Scientist: Which surface does this nanobody cover on its target, an SRPBCC domain-containing protein from Pseudomonadaceae?

The target sequence is MGMKKPHLEIEKAAVDGDKFEGLVLYELVAMPKTFKWWVPENKDEYRTALGNPPVFSCAPQYCTLTLDLGNGWEARATFNEVALSDWRSFFVRFKASTREIMEKYYGI

The starting nanobody is QVQLQESGGGLVQPGGSLRLSCAASGSIFNIFGMGWYRQTPGNQRELVATIVLGILIFYADSLKGRFTISRENAENTVYLQMNSLKPEDTAIYYCKYSIRRRGGRISDYWGQGTQVTVSS

Predicted complex (target, then binder):
Amino acid sequence: MGMKKPHLEIEKAAVDGDKFEGLVLYELVAMPKTFKWWVPENKDEYRTALGNPPVFSCAPQYCTLTLDLGNGWEARATFNEVALSDWRSFFVRFKASTREIMEKYYGI
Amino acid sequence: QVQLQESGGGLVQPGGSLRLSCAASGSIFNIFGMGWYRQTPGNQRELVATIVLGILIFYADSLKGRFTISRENAENTVYLQMNSLKPEDTAIYYCKYSIRRRGGRISDYWGQGTQVTVSS
Repeated sequence: MGMKKPHLEIEKAAVDGDKFEGLVLYELVAMPKTFKWWVPENKDEYRTALGNPPVFSCAPQYCTLTLDLGNGWEARATFNEVALSDWRSFFVRFKASTREIMEKYYGI
Repeated sequence: QVQLQESGGGLVQPGGSLRLSCAASGSIFNIFGMGWYRQTPGNQRELVATIVLGILIFYADSLKGRFTISRENAENTVYLQMNSLKPEDTAIYYCKYSIRRRGGRISDYWGQGTQVTVSS
């Protein structure tokens, strides 16, 4: 579920956690609205090559998505949080684009 | 026309850090990719990390926790921050820029390489 800071607790957001249909918001207990994790409500709907659900990690100015590729590589994209209004399409296109780019331009 | 210059290599002890830089001469538009490769004697150059379309970053899993690729805002400079260096990281590191041309063709440009030596 995200962060490697052992003293920081993460929980479901009490407010505004349903802003993006199909996603659930998690935040730091001590510092809400500073770092956000949007996680699919149905974790089986979309999975990476290694079977992980996507986690959309957002800081105040931008978000990131890291995608394991199943071949010893991973991809990372940055994006604006507003893209999460259509996160399913975004995830599908990101997954397809990373496969195409790696195969076509890098031979992996 | 496009010339790339790496810098920041050198000799470092295991566990140390280095930051490689790659600067391009002249004006460059339509950059498709900026990346780092490394090569040891007798082997092919291998991709270390690359930034594609300014926003997609690819890393080899074995290196992602130790190496970080980045670029300056709106700049033709790419960096490779290398931490927790191991003797196995000893290699010549090359930067490569891939430029999109009219018609969609990609042209690759390579730097001359910078030596990184990790020695106890």

Colleague: It covers an exposed strand around target W73 to R76 and a neighbouring helical face bearing F94, I101, Y105 and Y106, mainly through CDR2 and nearby framework. Numbering runs sequentially along each chain, without an antibody scheme. All structures and outcomes here are computed predictions, not assay results.

Scientist: In the first trial, how does the binder's CDR3 mutation I106->V compare with the start?

Colleague: Predicted affinity is about the same. Isoleucine rests against target Y105, while the shorter valine only grazes it, so that contact seems to contribute little. Isoleucine stays.

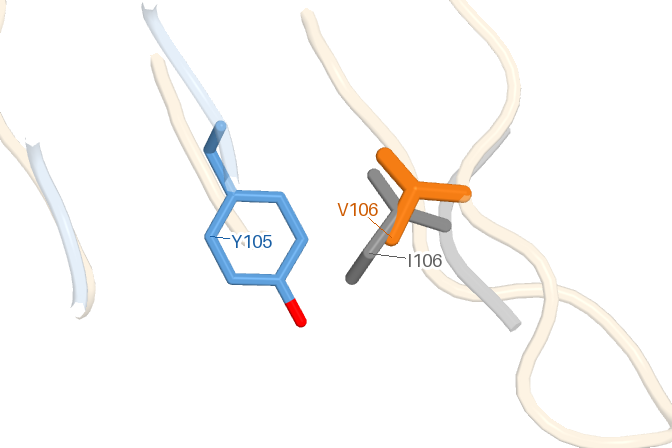
I106->V beside target Y105, with the old side chain gray, the new one orange and target residues blue. Each close-up shows one of several predicted models, with close polar atoms joined by dashes; a bond that most other predictions lack is treated as absent in the text.

Scientist: Is G33->A, in CDR1, stronger or weaker?

Colleague: Stronger, by prediction, and it becomes the current lead. Both residues only brush target Y106, so contacts don't explain the gain. Alanine may steady the backbone.

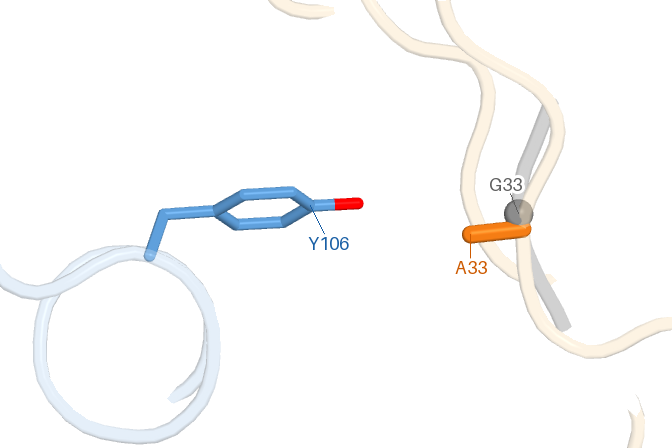
G33->A beside target Y106.

Scientist: Would F58->Y, in CDR2, tighten the grip?

Colleague: No, the predicted grip weakens. Phenylalanine nestles among target L69, W73, A75, T98, I101 and M102, whereas the tyrosine variant cannot be placed reliably. This largely nonpolar pocket probably accommodates a hydroxyl poorly.

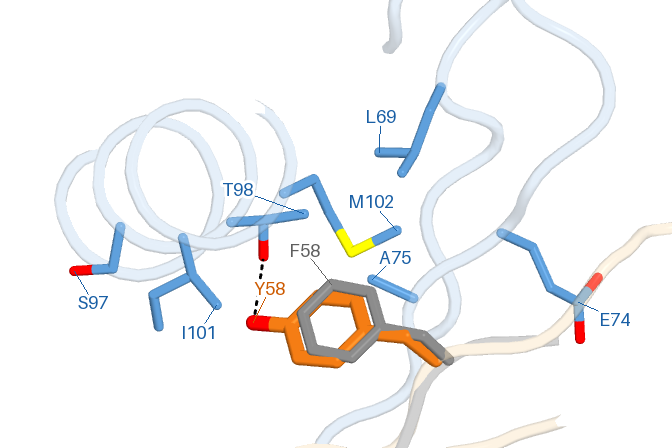
F58->Y with target L69, A75, T98, I101 and M102.

Scientist: Does F32->M, in CDR1, make it stick better?

Colleague: No, predicted binding is far worse. Phenylalanine lies against target Y105, and with methionine the binding geometry becomes uncertain. A flexible chain may be a poor substitute for ring-to-ring contact.

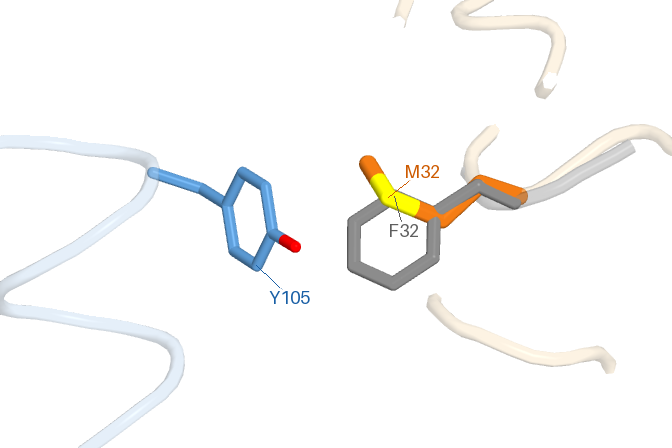
F32->M beside target Y105.

Scientist: Which way would binding move with V52->F?

Colleague: Downward, most likely. This CDR2 valine fits against target I101 and Y106, and the variant has no dependable modelled arrangement. The ring is probably too bulky.

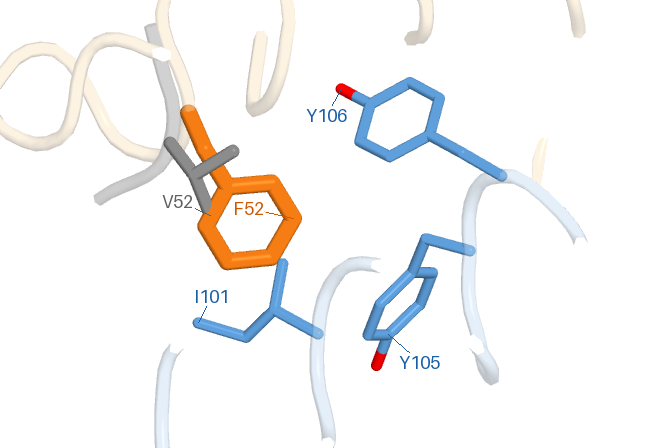
V52->F with target I101, Y105 and Y106.

Scientist: Should A33->L go into affinity maturation?

Colleague: No, it is predicted to undermine binding severely. Alanine just reaches target Y106, while leucine leaves the complex uncertain. There may be room for a methyl but little more, so alanine stays.

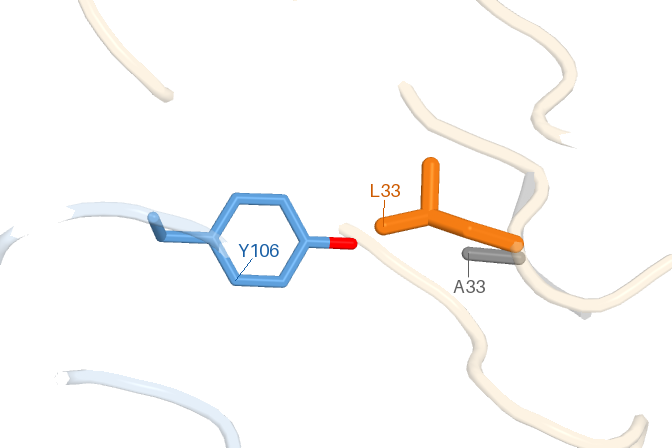
A33->L beside target Y106, with the variant overlaid on the earlier design's pose.

Scientist: How does T50->M compare with the current lead?

Colleague: It falls far short in predicted affinity. This CDR2 threonine both touches and hydrogen-bonds to target Y106. Methionine is longer and lacks the hydroxyl, and either difference could explain why no convincing complex emerges.

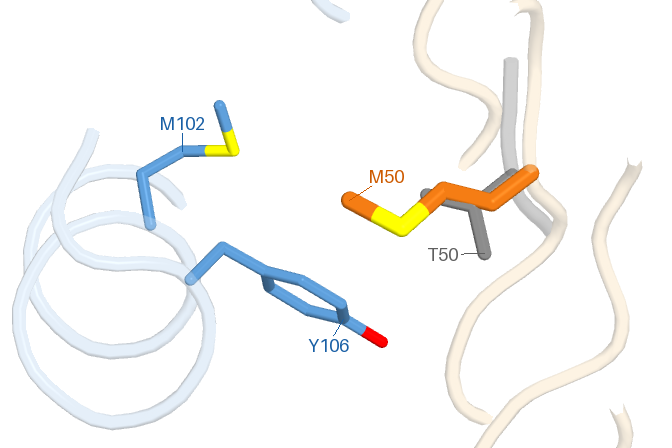
T50->M with target M102 and Y106.

Scientist: Is Y59->L, in CDR2, a stronger binder or a weaker one?

Colleague: A stronger one, as modelled, and it is carried forward. Both residues make the same backbone-to-backbone hydrogen bond with target E74, so the contacts leave the gain unexplained.

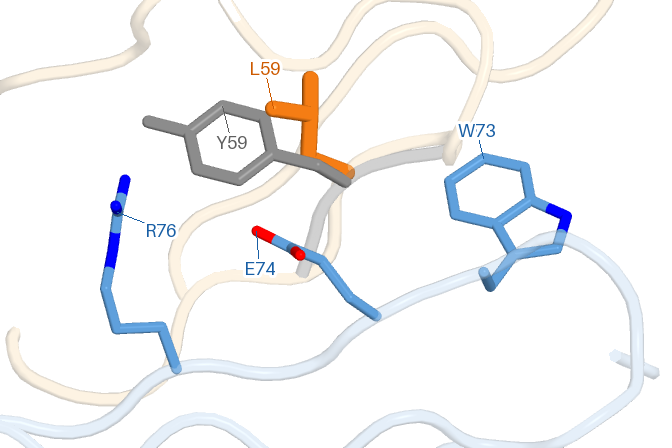
Y59->L with target W73, E74 and R76.

Scientist: Would I55->F, also in CDR2, strengthen the hold?

Colleague: No, predicted binding stays roughly level. Isoleucine skims target R76, A77 and T78, while phenylalanine settles against A77. Binder D61 also gains a hydrogen bond to the backbone of target E74. These additions bring no clear benefit, and the current lead stands.

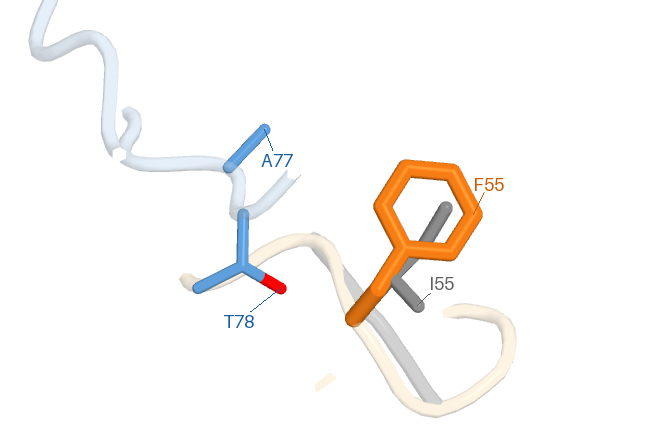
I55->F with target A77 and T78.

Scientist: Does A33->S/I55->V/L59->Y help it stick?

Colleague: No, predicted binding worsens. Serine adds a hydrogen bond to target Y106, valine skims the strand as isoleucine does, and tyrosine keeps the backbone bond to target E74. Undoing the favorable leucine may contribute, but this trial cannot separate the mutations. An extra hydrogen bond does not guarantee a gain.

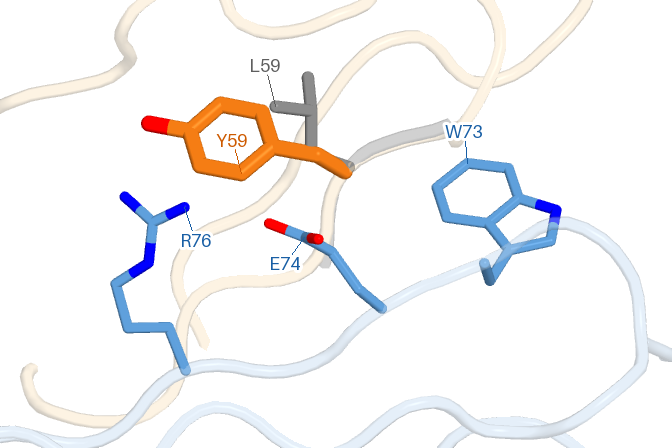
L59->Y with target W73, E74 and R76.

Scientist: Where would A33->L/I57->P/R100->K take binding?

Colleague: Sharply downward, by prediction, with no trustworthy placement. A33->L is already very damaging alone. In CDR2, I57 shares a backbone hydrogen bond with target R76, and proline, lacking an amide hydrogen, could disrupt that pairing. R100, in CDR3, has no lasting target contact to lose. Neither of those mutations is isolated here.

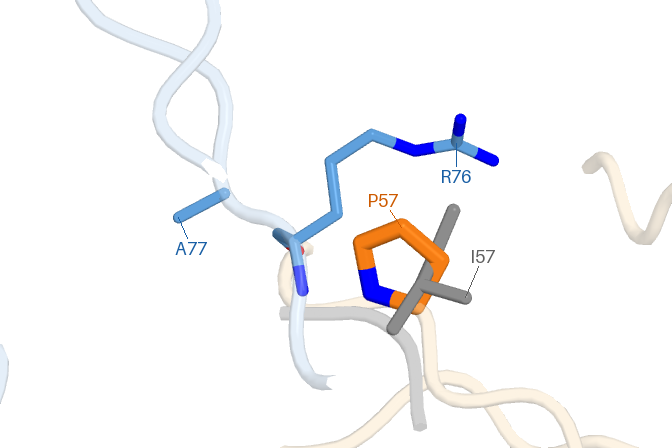
I57->P with target R76 and A77, with the variant overlaid on the earlier design's pose.

Scientist: Is F58->W worth taking forward?

Colleague: No, expected binding drops steeply, and the fit becomes uncertain. Tryptophan probably overfills the pocket that phenylalanine occupies between the target's strand and helix.

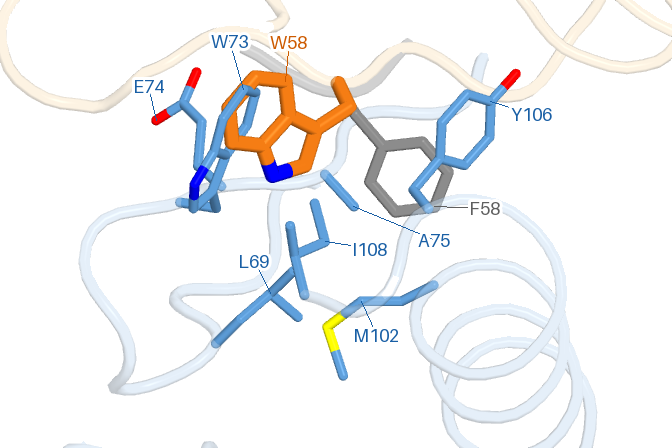
F58->W with target L69, W73, A75 and M102, with the variant overlaid on the earlier design's pose.

Scientist: How does L56->Y/I106->F/S107->R compare?

Colleague: It outperforms the current lead in prediction and replaces it. In CDR2, leucine meets only target F94, while tyrosine also spreads across S97, T98 and I101. In CDR3, phenylalanine lies against target Y105, which isoleucine by now only grazes. Neither serine nor arginine at 107 holds a contact. Binder I57 also leans onto target R76, and binder D61 bonds to the backbone of target E74. Broader aromatic coverage plausibly helps, but no single mutation can take the credit.

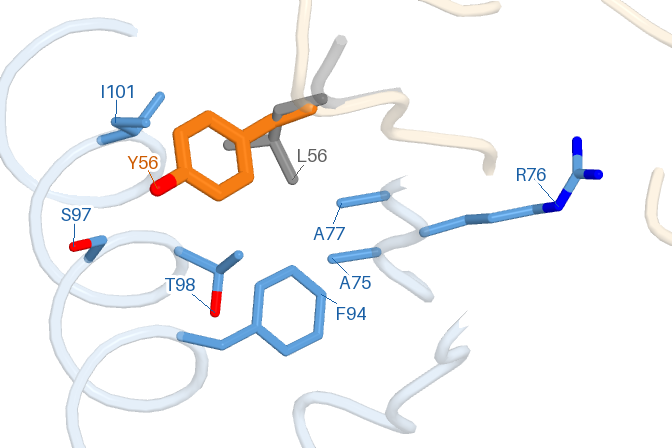
L56->Y with target F94, S97, T98 and I101.

Scientist: Does F58->T come out stronger or weaker?

Colleague: Much weaker, as computed, with no reliable pose. Threonine is small and polar, and would leave much of the pocket empty. Together with tyrosine and tryptophan, it suggests that both phenylalanine's size and its nonpolar character matter.

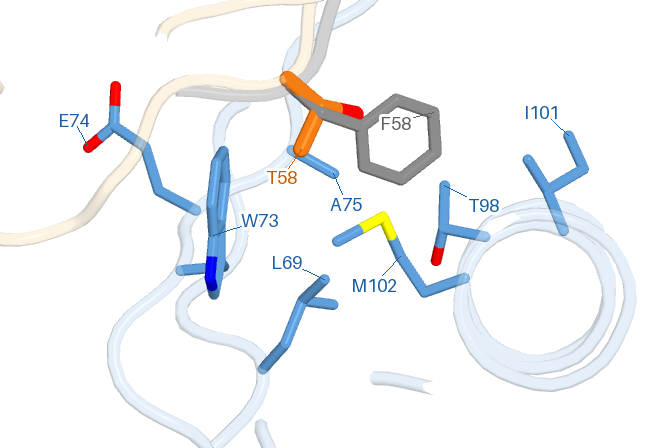
F58->T with target L69, W73, A75, I101 and M102, with the variant overlaid on the earlier design's pose.

Scientist: Would I55->F strengthen the grip of the current lead?

Colleague: Yes, predicted binding improves, and the mutation is kept. Where isoleucine skims the strand, phenylalanine now meets target F94 as well as A77. Its earlier trial lacks that F94 contact, so the neighbouring binder Y56 may help position the ring. A mutation's value can depend on its surroundings.

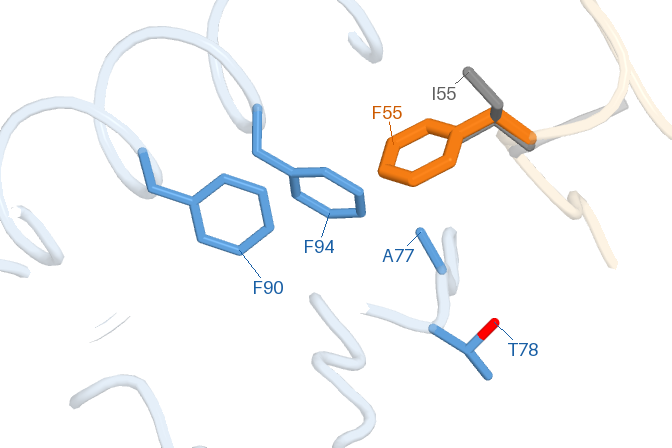
I55->F with target A77, T78, F90 and F94.

Scientist: Does I57->W make it stick better?

Colleague: No, predicted binding is far worse. Both residues lie against target R76 and keep the backbone bond to it, so the contacts don't account for the loss.

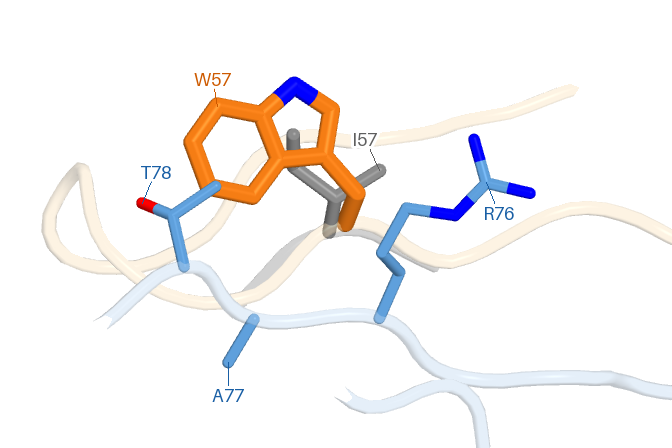
I57->W with target R76, A77 and T78.

Scientist: Which design is best overall?

Colleague: The one carrying G33->A/I55->F/L56->Y/Y59->L/I106->F/S107->R. It is predicted to bind far better than the start, with a confidently modelled interface.

Its sequence is QVQLQESGGGLVQPGGSLRLSCAASGSIFNIFAMGWYRQTPGNQRELVATIVLGFYIFLADSLKGRFTISRENAENTVYLQMNSLKPEDTAIYYCKYSIRRRGGRFRDYWGQGTQVTVSS

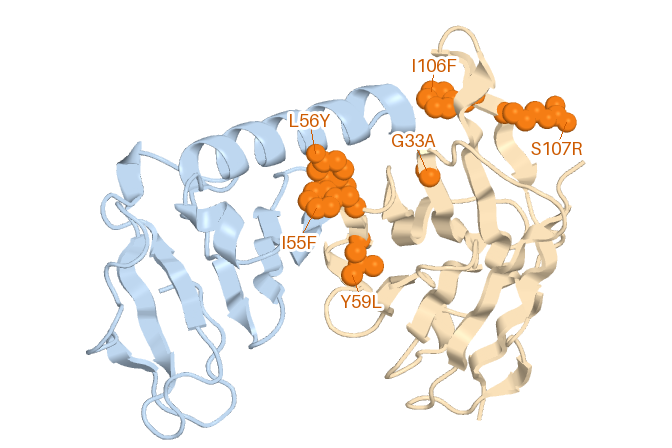
The final complex, with the target pale blue, the binder pale orange and side chains that differ from the start as orange spheres.

Scientist: What does this target want from a binder?

Colleague: The predictions favor a CDR2 that pairs with the target's strand, through backbone bonds from binder 57 and 59 to target R76 and E74, while F58 fills the nonpolar pocket alongside. They prefer isoleucine to tryptophan at 57, and leucine to tyrosine at 59.

Along the helical face, they favor binder F32 against target Y105, and compact T50 and V52 against target Y106, with threonine supplying a hydrogen bond. Binder F55 and Y56 cover target F94, with Y56 also hydrogen-bonding to target S97, and binder F106 adds a ring against target Y105. The benefit of Y56 and F106 is seen only jointly with R107.

In the framework, binder L47, A60 and D61 cover target W73, and binder K64 forms a salt bridge with target E74, though no trial tests these positions.

The predictions favor alanine at binder 33 and argue against long or bulky replacements at 33, 50, 52 and 57, losing the ring at 32, or changing the size or polarity of F58.